The target is a DUF6292 domain-containing protein from Actinophytocola.

Target sequence: MELEPRSRTARGLRRYVRLVSEALGQSGDAFWVHVDSPATGYVPLDGRAPAFPDRDLALLWDERHGWCGAIETASGEDLIVLSYLGVDVVPPPRVVAKFAEELIAGMGPGQAEPPAFRSAEADDDLLERLNQYAPAPDLQLI

Starting binder sequence: MKRYILVIITYKGKSVSYTRRLRNDDEKAEIVKEGLKEYAKKFGEIAEKLYRVIDKYGPDELQKLLKEVNSYPGVSLEVYLITEPDN

Backbone model:
């Protein structure tokens, strides 16, 4: 989907990703959201996967596959997916945080195959679910 | 109350947002610069200009930085303060 950056759905997506970031309880509180098609999210993790101790680890979200854990390549320009969460496109933030904790603990959570939550002709409730995360408008231009 | 800085850059109809917790007011320029670094990776045509502006302005010069970036053809940079309840 392609969203206007100030739309309710875009605000809902940013707040959803923020709540995931907060549930991780990390020292870093940064995250990225792209509202171009496909919509995506990125949450860096403080911890690392034991199998790849020299690589930065992150959670990635996209509208088709939901959440996954990924490592950065040496160049820092590419990401390699380790595992997809697989349960739901927008599971509760604590479910995502538990998945991240299990990745860092080396527990091998999730699934190898990308889930197919949405097709190109999707008639689904994702927009409505994201809209429910949107706060009242409270943006102060700097 | 929790405060966040939201950085939105739009170039050639594509938009990226970056959000980070604002713990101290003196971090605003740093957070905006972090957002611009990712935009430079995505928008190679303006990357040199973005890296240059990141180096040009110090932490107390955020408004000058915003004005210069917004003068670039086809670029819109918006920075917002978001305040959220603690719960």
């Amino acid at each position: 989907m392609e969203l206007e950056p100030r739309s309710r759905t875009a605000r809902g997506l940013r707040r959803y990703v923020r709540l995931v970031s907060e549930a991780l309880g990390q020292s870093g509180d940064a995250f990225w959201v792209h509202v171009d098609s496909p919509a995506t999210g990125y949450v860096p993790l403080d911890g690392r996967a034991p199998a790849f101790p020299d690589r930065d680890l992150a959670l990635l979200w996209d509208e088709r596959h939901g959440w996954c854990g990924a490592i950065e390549t040496a160049s820092g320009e590419d990401l390699i997916v380790l595992s997809y969460l697989g349960v739901d496109v927008v599971p509760p933030p604590r479910v995502v945080a538990k998945f991240a904790e299990e990745l860092i603990a080396g527990m091998g959570p999730g699934q190898a195959e990308p889930p197919a939550f949405r097709s190109a002709e999707a008639d689904d409730d994702l927009l409505e679910r994201l809209n429910q995360y949107a706060p009242a408008p409270d943006l102060q231009l700097i | 109350m929790k405060r966040y800085i939201l950085v939105i850059i739009t170039y050639k109809g594509k938009s990226v947002s970056y959000t980070r917790r604002l713990r101290n007011d003196d971090e605003k320029a740093e957070i905006v610069k972090e957002g611009l670094k990712e935009y430079a990776k995505k928008f190679g045509e303006i990357a040199e200009k973005l890296y240059r502006v990141i180096d040009k302005y110090g932490p107390d010069e955020l408004q000058k930085l915003l004005k210069e970036v917004n003068s670039y053809p086809g670029v819109s940079l918006e920075v917002y303060l978001i305040t959220e309840p603690d719960n």

All structures here are computed rather than measured, as is every verdict on whether a substitution strengthens binding, weakens it or leaves it alone.

## Variant 1: V16L

V16L scores above the starting design and becomes the parent, the design on which further substitutions are made. Val16, on the binder's second strand, touches target His34, while leucine reaches target Trp32 as well. The longer side chain probably helps by covering both aromatic rings. Binder Phe43 also settles against target His34.

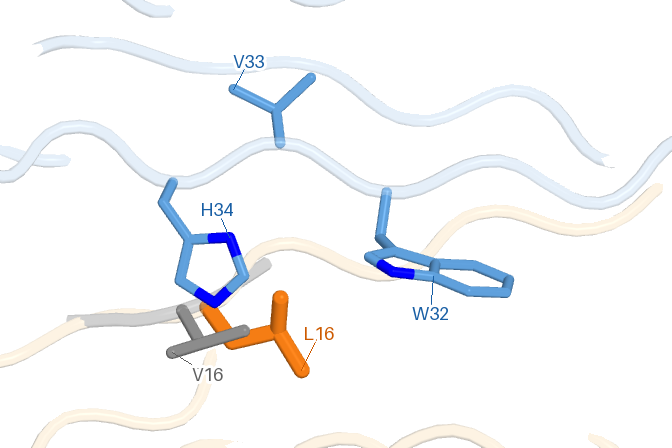
V16L beside target Trp32, Val33 and His34, with the old side chain gray, the new one orange and target residues blue. Throughout, dashed lines are the polar contacts of just the one model drawn; the text goes by what most predictions agree on, which may be fewer bonds.

## Variant 2: G13S+Y18E+E38I

G13S+Y18E+E38I scores far below the parent. Binder Tyr18 lies against target Ala30 and Trp32, whereas glutamate keeps only Trp32. Binder position 38 loses its own contact with that tryptophan, and position 13 gives up a marginal touch on the target. Poorer cover around target Ala30 and Trp32 is a plausible cause, though no single substitution can be blamed.

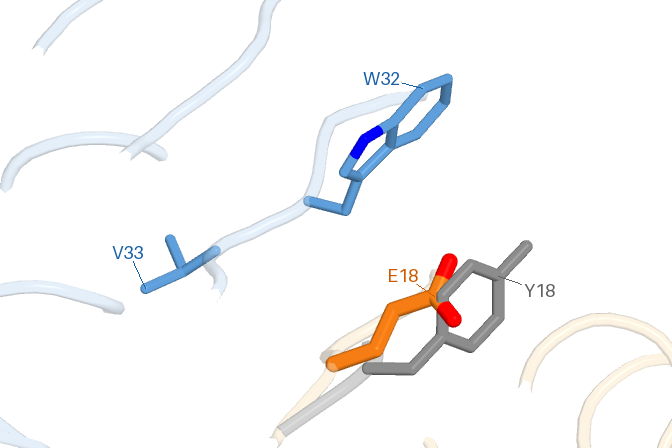
Y18E near target Trp32 and Val33, with the old binder laid onto the new pose.

## Variant 3: Y80R

With Y80R, the design scores far below the parent. Tyr80, on the binder's third strand, rests along target Leu139, Gln140 and Leu141. The arginine variant cannot be placed reliably on the target, so its contacts are unknown. A flexible, charged side chain is presumably a poor replacement for a ring beside this largely hydrophobic C-terminal tail.

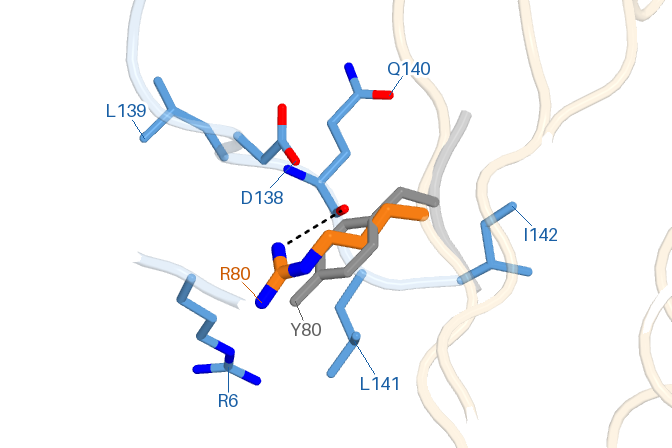
Y80R with target Arg6 and the stretch from Asp138 to Ile142.

## Variant 4: E38R

The charge reversal E38R scores above the parent and is kept. Both side chains extend from the binder's first helix to target Trp32, and binder Arg20 gains a contact with target Asp29. Arginine may be the better partner because an electron-rich indole ring favors a neighboring cation.

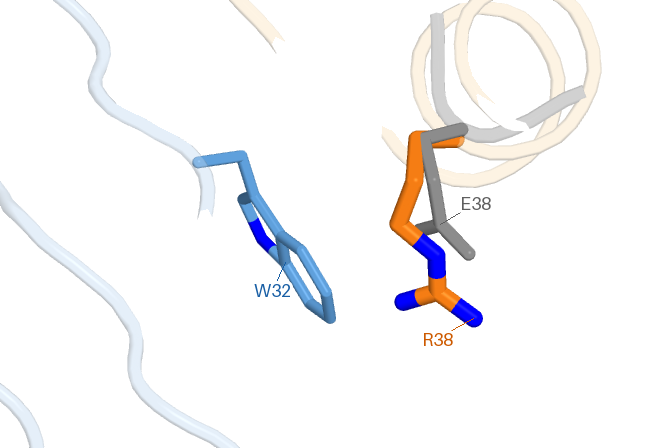
E38R next to target Trp32.

## Variant 5: S17V

S17V scores far below the parent. Binder Ser17 pairs with target Val33 through the backbone and adds a side-chain hydrogen bond to that residue's main chain. Valine preserves the pairing and touches target Arg14, Val33 and Val35, but has no hydroxyl to offer. The added contacts bring no net benefit, which suggests that a branched side chain crowds the seam between the strands.

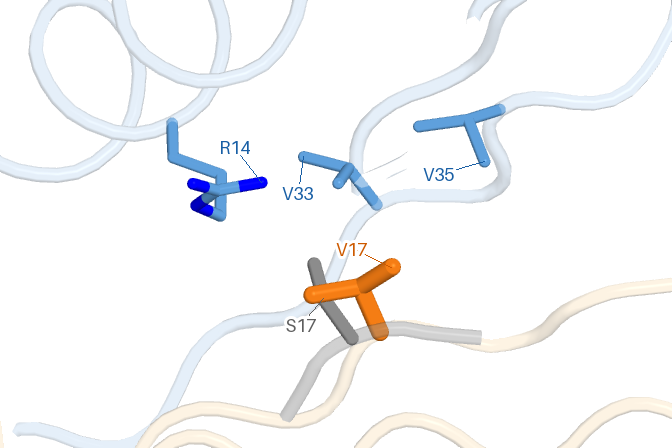
S17V among target Arg14, Val33 and Val35.

## Variant 6: Y18H+R20K+K28M

Together, Y18H+R20K+K28M score far below the parent. Binder His18 hydrogen-bonds to target Trp32 but lacks tyrosine's reach to Ala30. Binder Lys20 loses arginine's salt bridge to target Asp29, and binder Leu16 slips off target Trp32. These losses seem to outweigh a new contact between binder Met28 and target Ile142, although their shares cannot be separated.

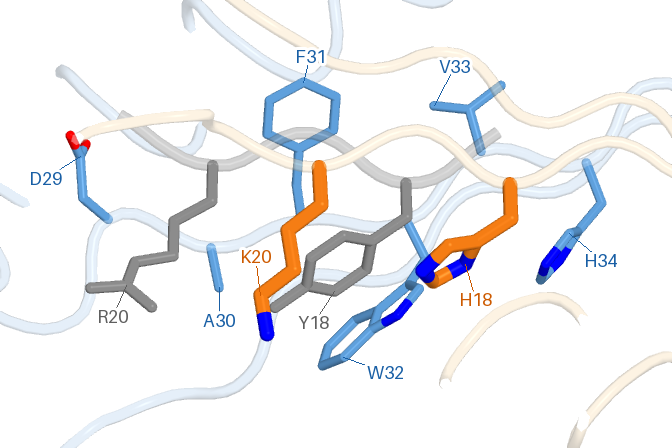
Y18H and R20K along the target segment from Asp29 to His34.

## Variant 7: S17D+R38E+G44P

The variant carrying S17D+R38E+G44P scores far below the parent. No dependable model of the complex emerges, so explanations are tentative. Binder Asp17 would put a charge where serine bonds to the backbone of target Val33, and R38E undoes an earlier gain beside target Trp32. Proline constrains a binder loop position that had no lasting target contact.

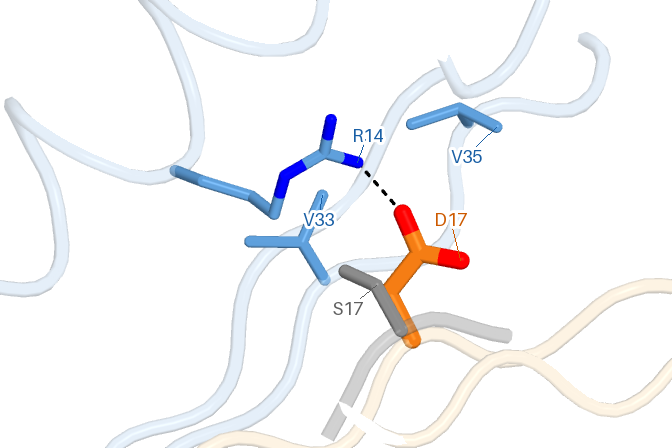
S17D with target Arg14, Val33 and Val35.

## Variant 8: K14Y

K14Y scores below the parent. Binder Lys14 only grazes target Asp36, whereas tyrosine lies against both Asp36 and His34 and hydrogen-bonds to the histidine. Elsewhere, binder Arg20 loses its packing against target Asp29. The local contacts look richer and do not explain the decline.

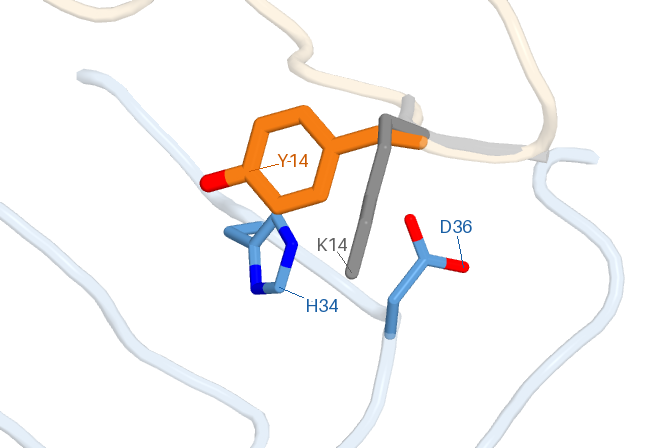
K14Y beside target His34 and Asp36.

## Variant 9: L6E+S17G+L66I

L6E+S17G+L66I scores above the parent, and all three substitutions are carried forward. Where binder Leu6 merely leans on target Arg14, glutamate forms a salt bridge. Binder Gly17 keeps the backbone pairing with target Val33, and binder Ser15 trades a hydrogen bond to target Asp36 for backbone pairing with Val35. Binder position 66 stays at the fringe of target Ile142.

The salt bridge and the extended pairing are both plausible contributors. Since the hydroxyl at position 17 is dispensable here, bulk becomes the likelier explanation for the result with S17V.

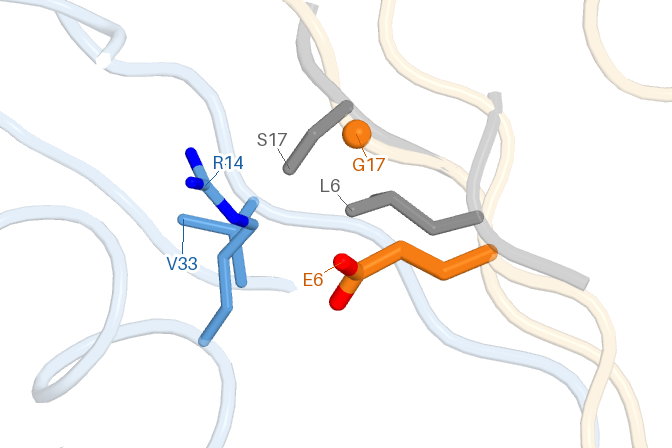
S17G and L6E with target Arg14 and Val33.

## Variant 10: I66G

I66G scores above the parent and replaces it. Neither residue, in the binder's third helix, does more than brush target Ile142, but the surroundings rearrange. Binder Gln63 hydrogen-bonds to the backbone of target Leu141, binder Leu77 meets target Ile142, and binder Leu81 switches its backbone pairing from target Gln140 to Leu139. Removing the side chain may let the target's tail settle differently, at the cost of some contacts, including that of binder Tyr80 with target Leu141.

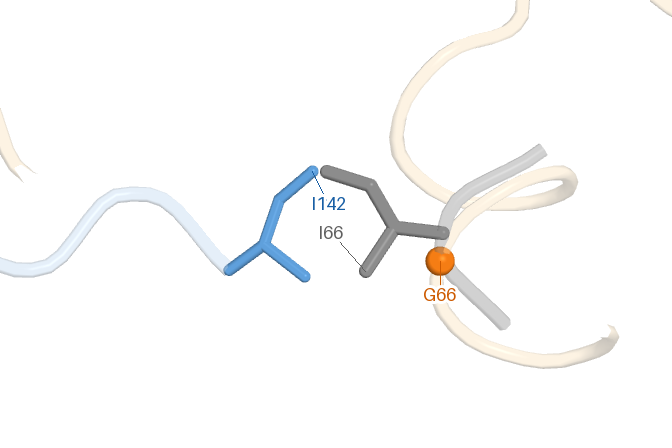
I66G near target Ile142.

## Variant 11: E6A+T19V+R38P

E6A+T19V+R38P scores far below the parent. Alanine at binder position 6 abolishes the salt bridge to target Arg14, while binder Val19 retains threonine's backbone bond and packing with target Phe31. Binder Pro38 still touches target Trp32, but lacks the positive charge and may distort its helix. Positions 6 and 38 are the likelier causes, though neither is isolated.

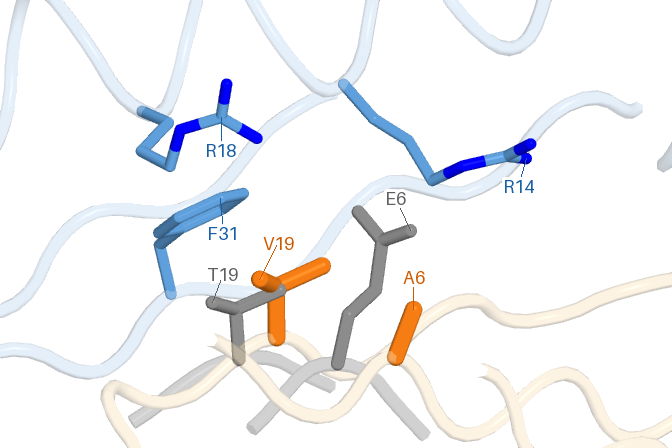
T19V and E6A with target Arg14, Arg18 and Phe31.

## Variant 12: D26S

D26S scores about level with the parent and is not adopted. Neither aspartate nor serine at this site in the binder's first helix makes a persistent target contact, which fits the lack of effect.

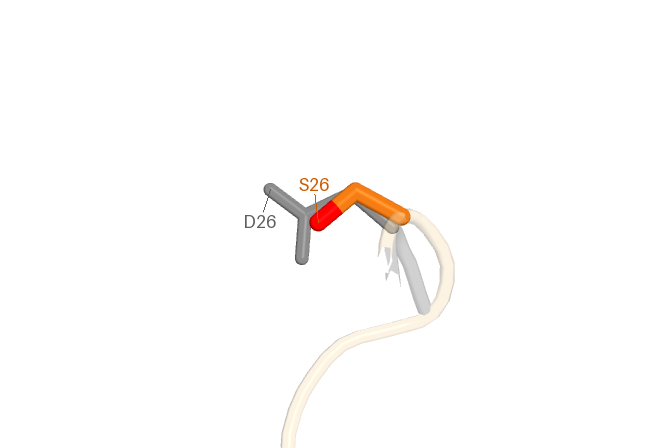
D26S, with no target residue close enough to be drawn.

## Variant 13: V79K

With V79K, the design scores far below the parent. Binder Val79 holds target Leu141 and Ile142 through both backbone hydrogen bonds and packing; lysine retains only Ile142. Binder Gln63 and Leu77 also lose their contacts with the tail. A charged group appears ill suited to this hydrophobic cluster.

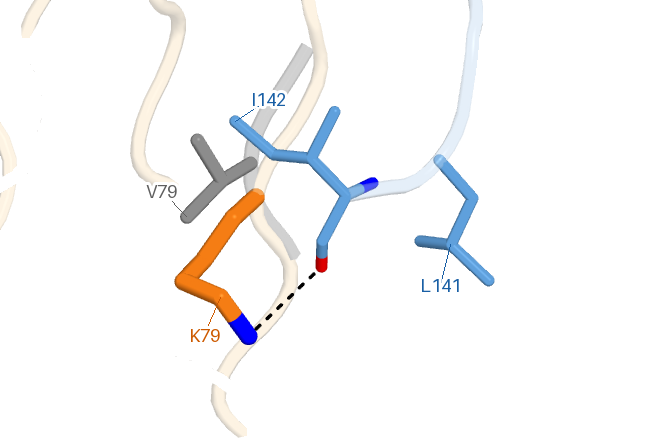
V79K beside target Leu141 and Ile142.

## Variant 14: R21K

R21K scores roughly on a par with the parent, which stays in place. Lysine touches target Asp29 as arginine does, though without the backbone hydrogen bond, and binder Lys42 regains contact with target His34. Either long, basic side chain seems acceptable at this end of the binder's second strand.

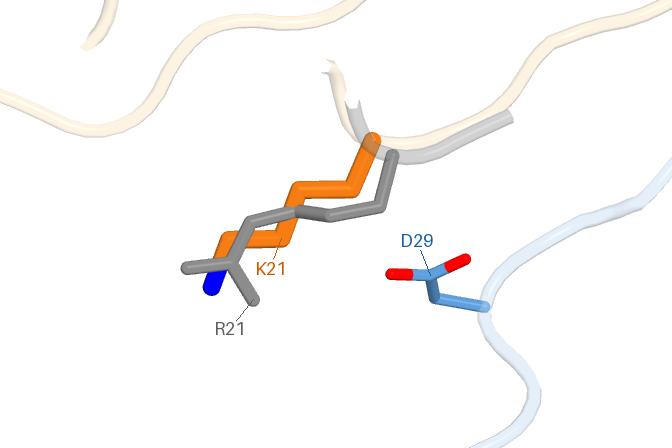
R21K next to target Asp29.

## Variant 15: S15I

S15I scores far below the parent. Isoleucine keeps serine's contact with target Pro5 and its backbone bond to target Val35, and adds packing against that valine. However, binder Thr10 parts from target Pro5, and binder Lys14 loses the salt bridge to target Asp36 that it makes in this parent. The larger side chain may wedge its neighbors away from the target.

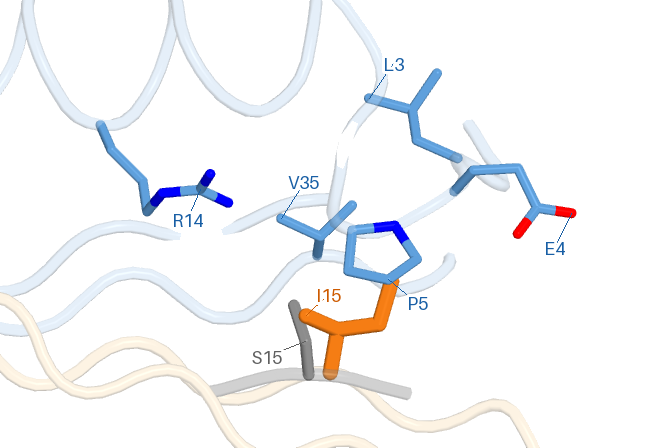
S15I among target Leu3, Glu4, Pro5, Arg14 and Val35.

## Variant 16: L16P

The L16P variant scores far below the parent. Binder Leu16 spans target Trp32 and His34, but proline reaches only the histidine. The backbone bond from binder Ser15 to target Val35 also goes, as does the salt bridge from binder Lys14 to target Asp36. With its constrained ring and no amide hydrogen, proline probably disturbs the strand itself.

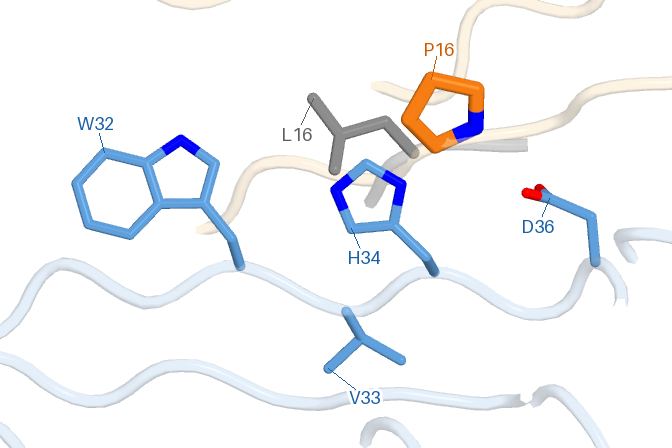
L16P with target Trp32, Val33, His34 and Asp36.

## Variant 17: T19I+Y80K+L81H

T19I+Y80K+L81H scores far below the parent. Its position on the target is too uncertain to assign contacts. In the parent, binder Thr19 pairs with target Phe31, binder Tyr80 lies against target Asp138 and Gln140, and binder Leu81 nestles against target Leu139 and Leu141. The outcome echoes Y80R, making a basic residue at position 80 a suspect, but the other substitutions may contribute.

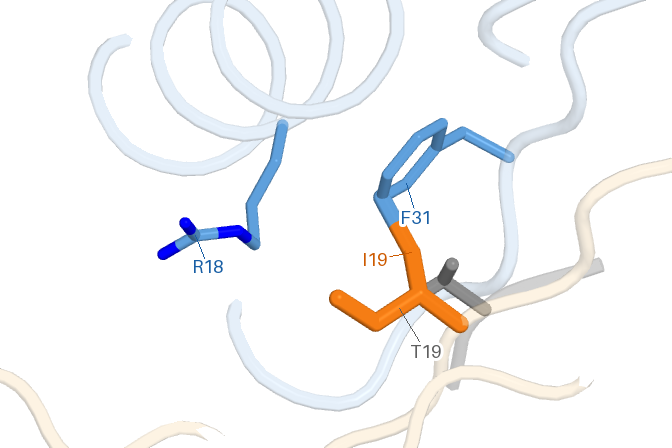
T19I near target Arg18 and Phe31.

## Variant 18: F43Y+Q63M+Y72I

F43Y+Q63M+Y72I scores above the parent and is kept. In a binder loop, Tyr43 preserves phenylalanine's contact with target His34 and adds packing and a hydrogen bond to target Asp36. Binder Met63 gives up glutamine's hydrogen bond to target Leu141, while binder Leu62 comes against target Ile142. Binder position 72 has no stable target contact before or after. The new hydroxyl is an attractive explanation, but it is not tested alone.

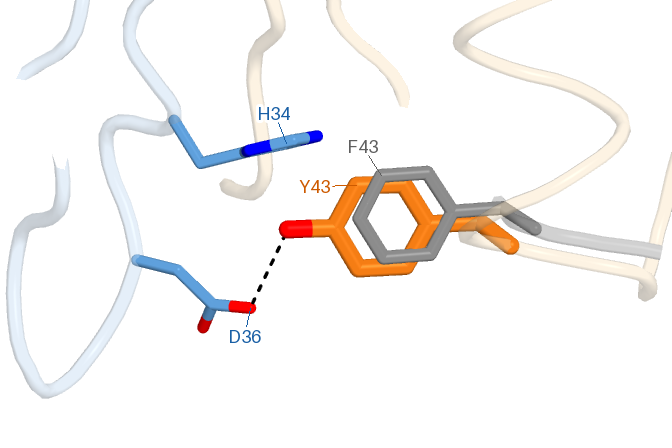
F43Y beside target His34 and Asp36.

## The final design

Variant 18 is the best design overall and scores far above the start, with a confidently predicted interface. It carries L6E+V16L+S17G+E38R+F43Y+Q63M+L66G+Y72I.

Final binder sequence: MKRYIEVIITYKGKSLGYTRRLRNDDEKAEIVKEGLKRYAKKYGEIAEKLYRVIDKYGPDELMKLGKEVNSIPGVSLEVYLITEPDN

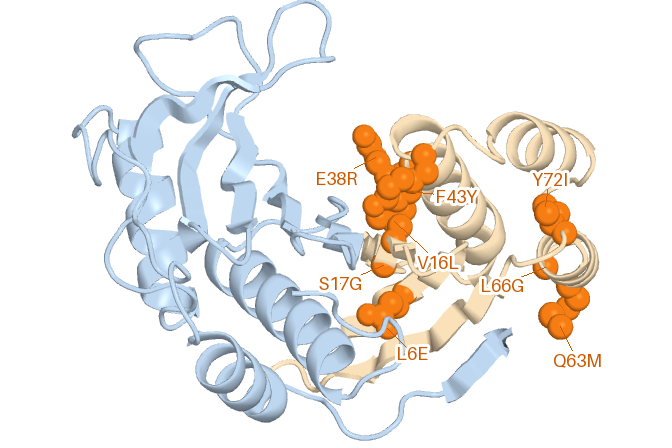
The whole final complex, with the target pale blue, the binder pale orange and the side chains that differ from the start as orange spheres.

## What the target asks of a binder

The predictions favor a binder that pairs backbone to backbone with two target segments. Along target Phe31 to Val35, the pairing comes from binder positions 15, 17 and 19, with small residues preferred at the first two: serine at 15, and glycine or serine at 17. Larger binder side chains, Leu16, Tyr18, Arg38 and Tyr43, cover target Trp32 and His34. Along the target's tail, Asp138 to Ile142, the favored binder residues are the hydrophobic or aromatic Val79, Tyr80 and Leu81, with glycine nearby at 66.

Complementary charges surround these strands in the final model. Binder Glu6, Glu78 and Glu84 meet target Arg14, Arg6 and Arg18, respectively, and binder Lys2 meets target Glu22.

The predictions disfavor branched side chains at binder positions 15 and 17, proline at 16, tyrosine at 14, and basic residues at 79 and 80. An added contact alone is a poor guide to predicted affinity: the favored side chains fit the available space and suit the chemistry of the target surface beside them.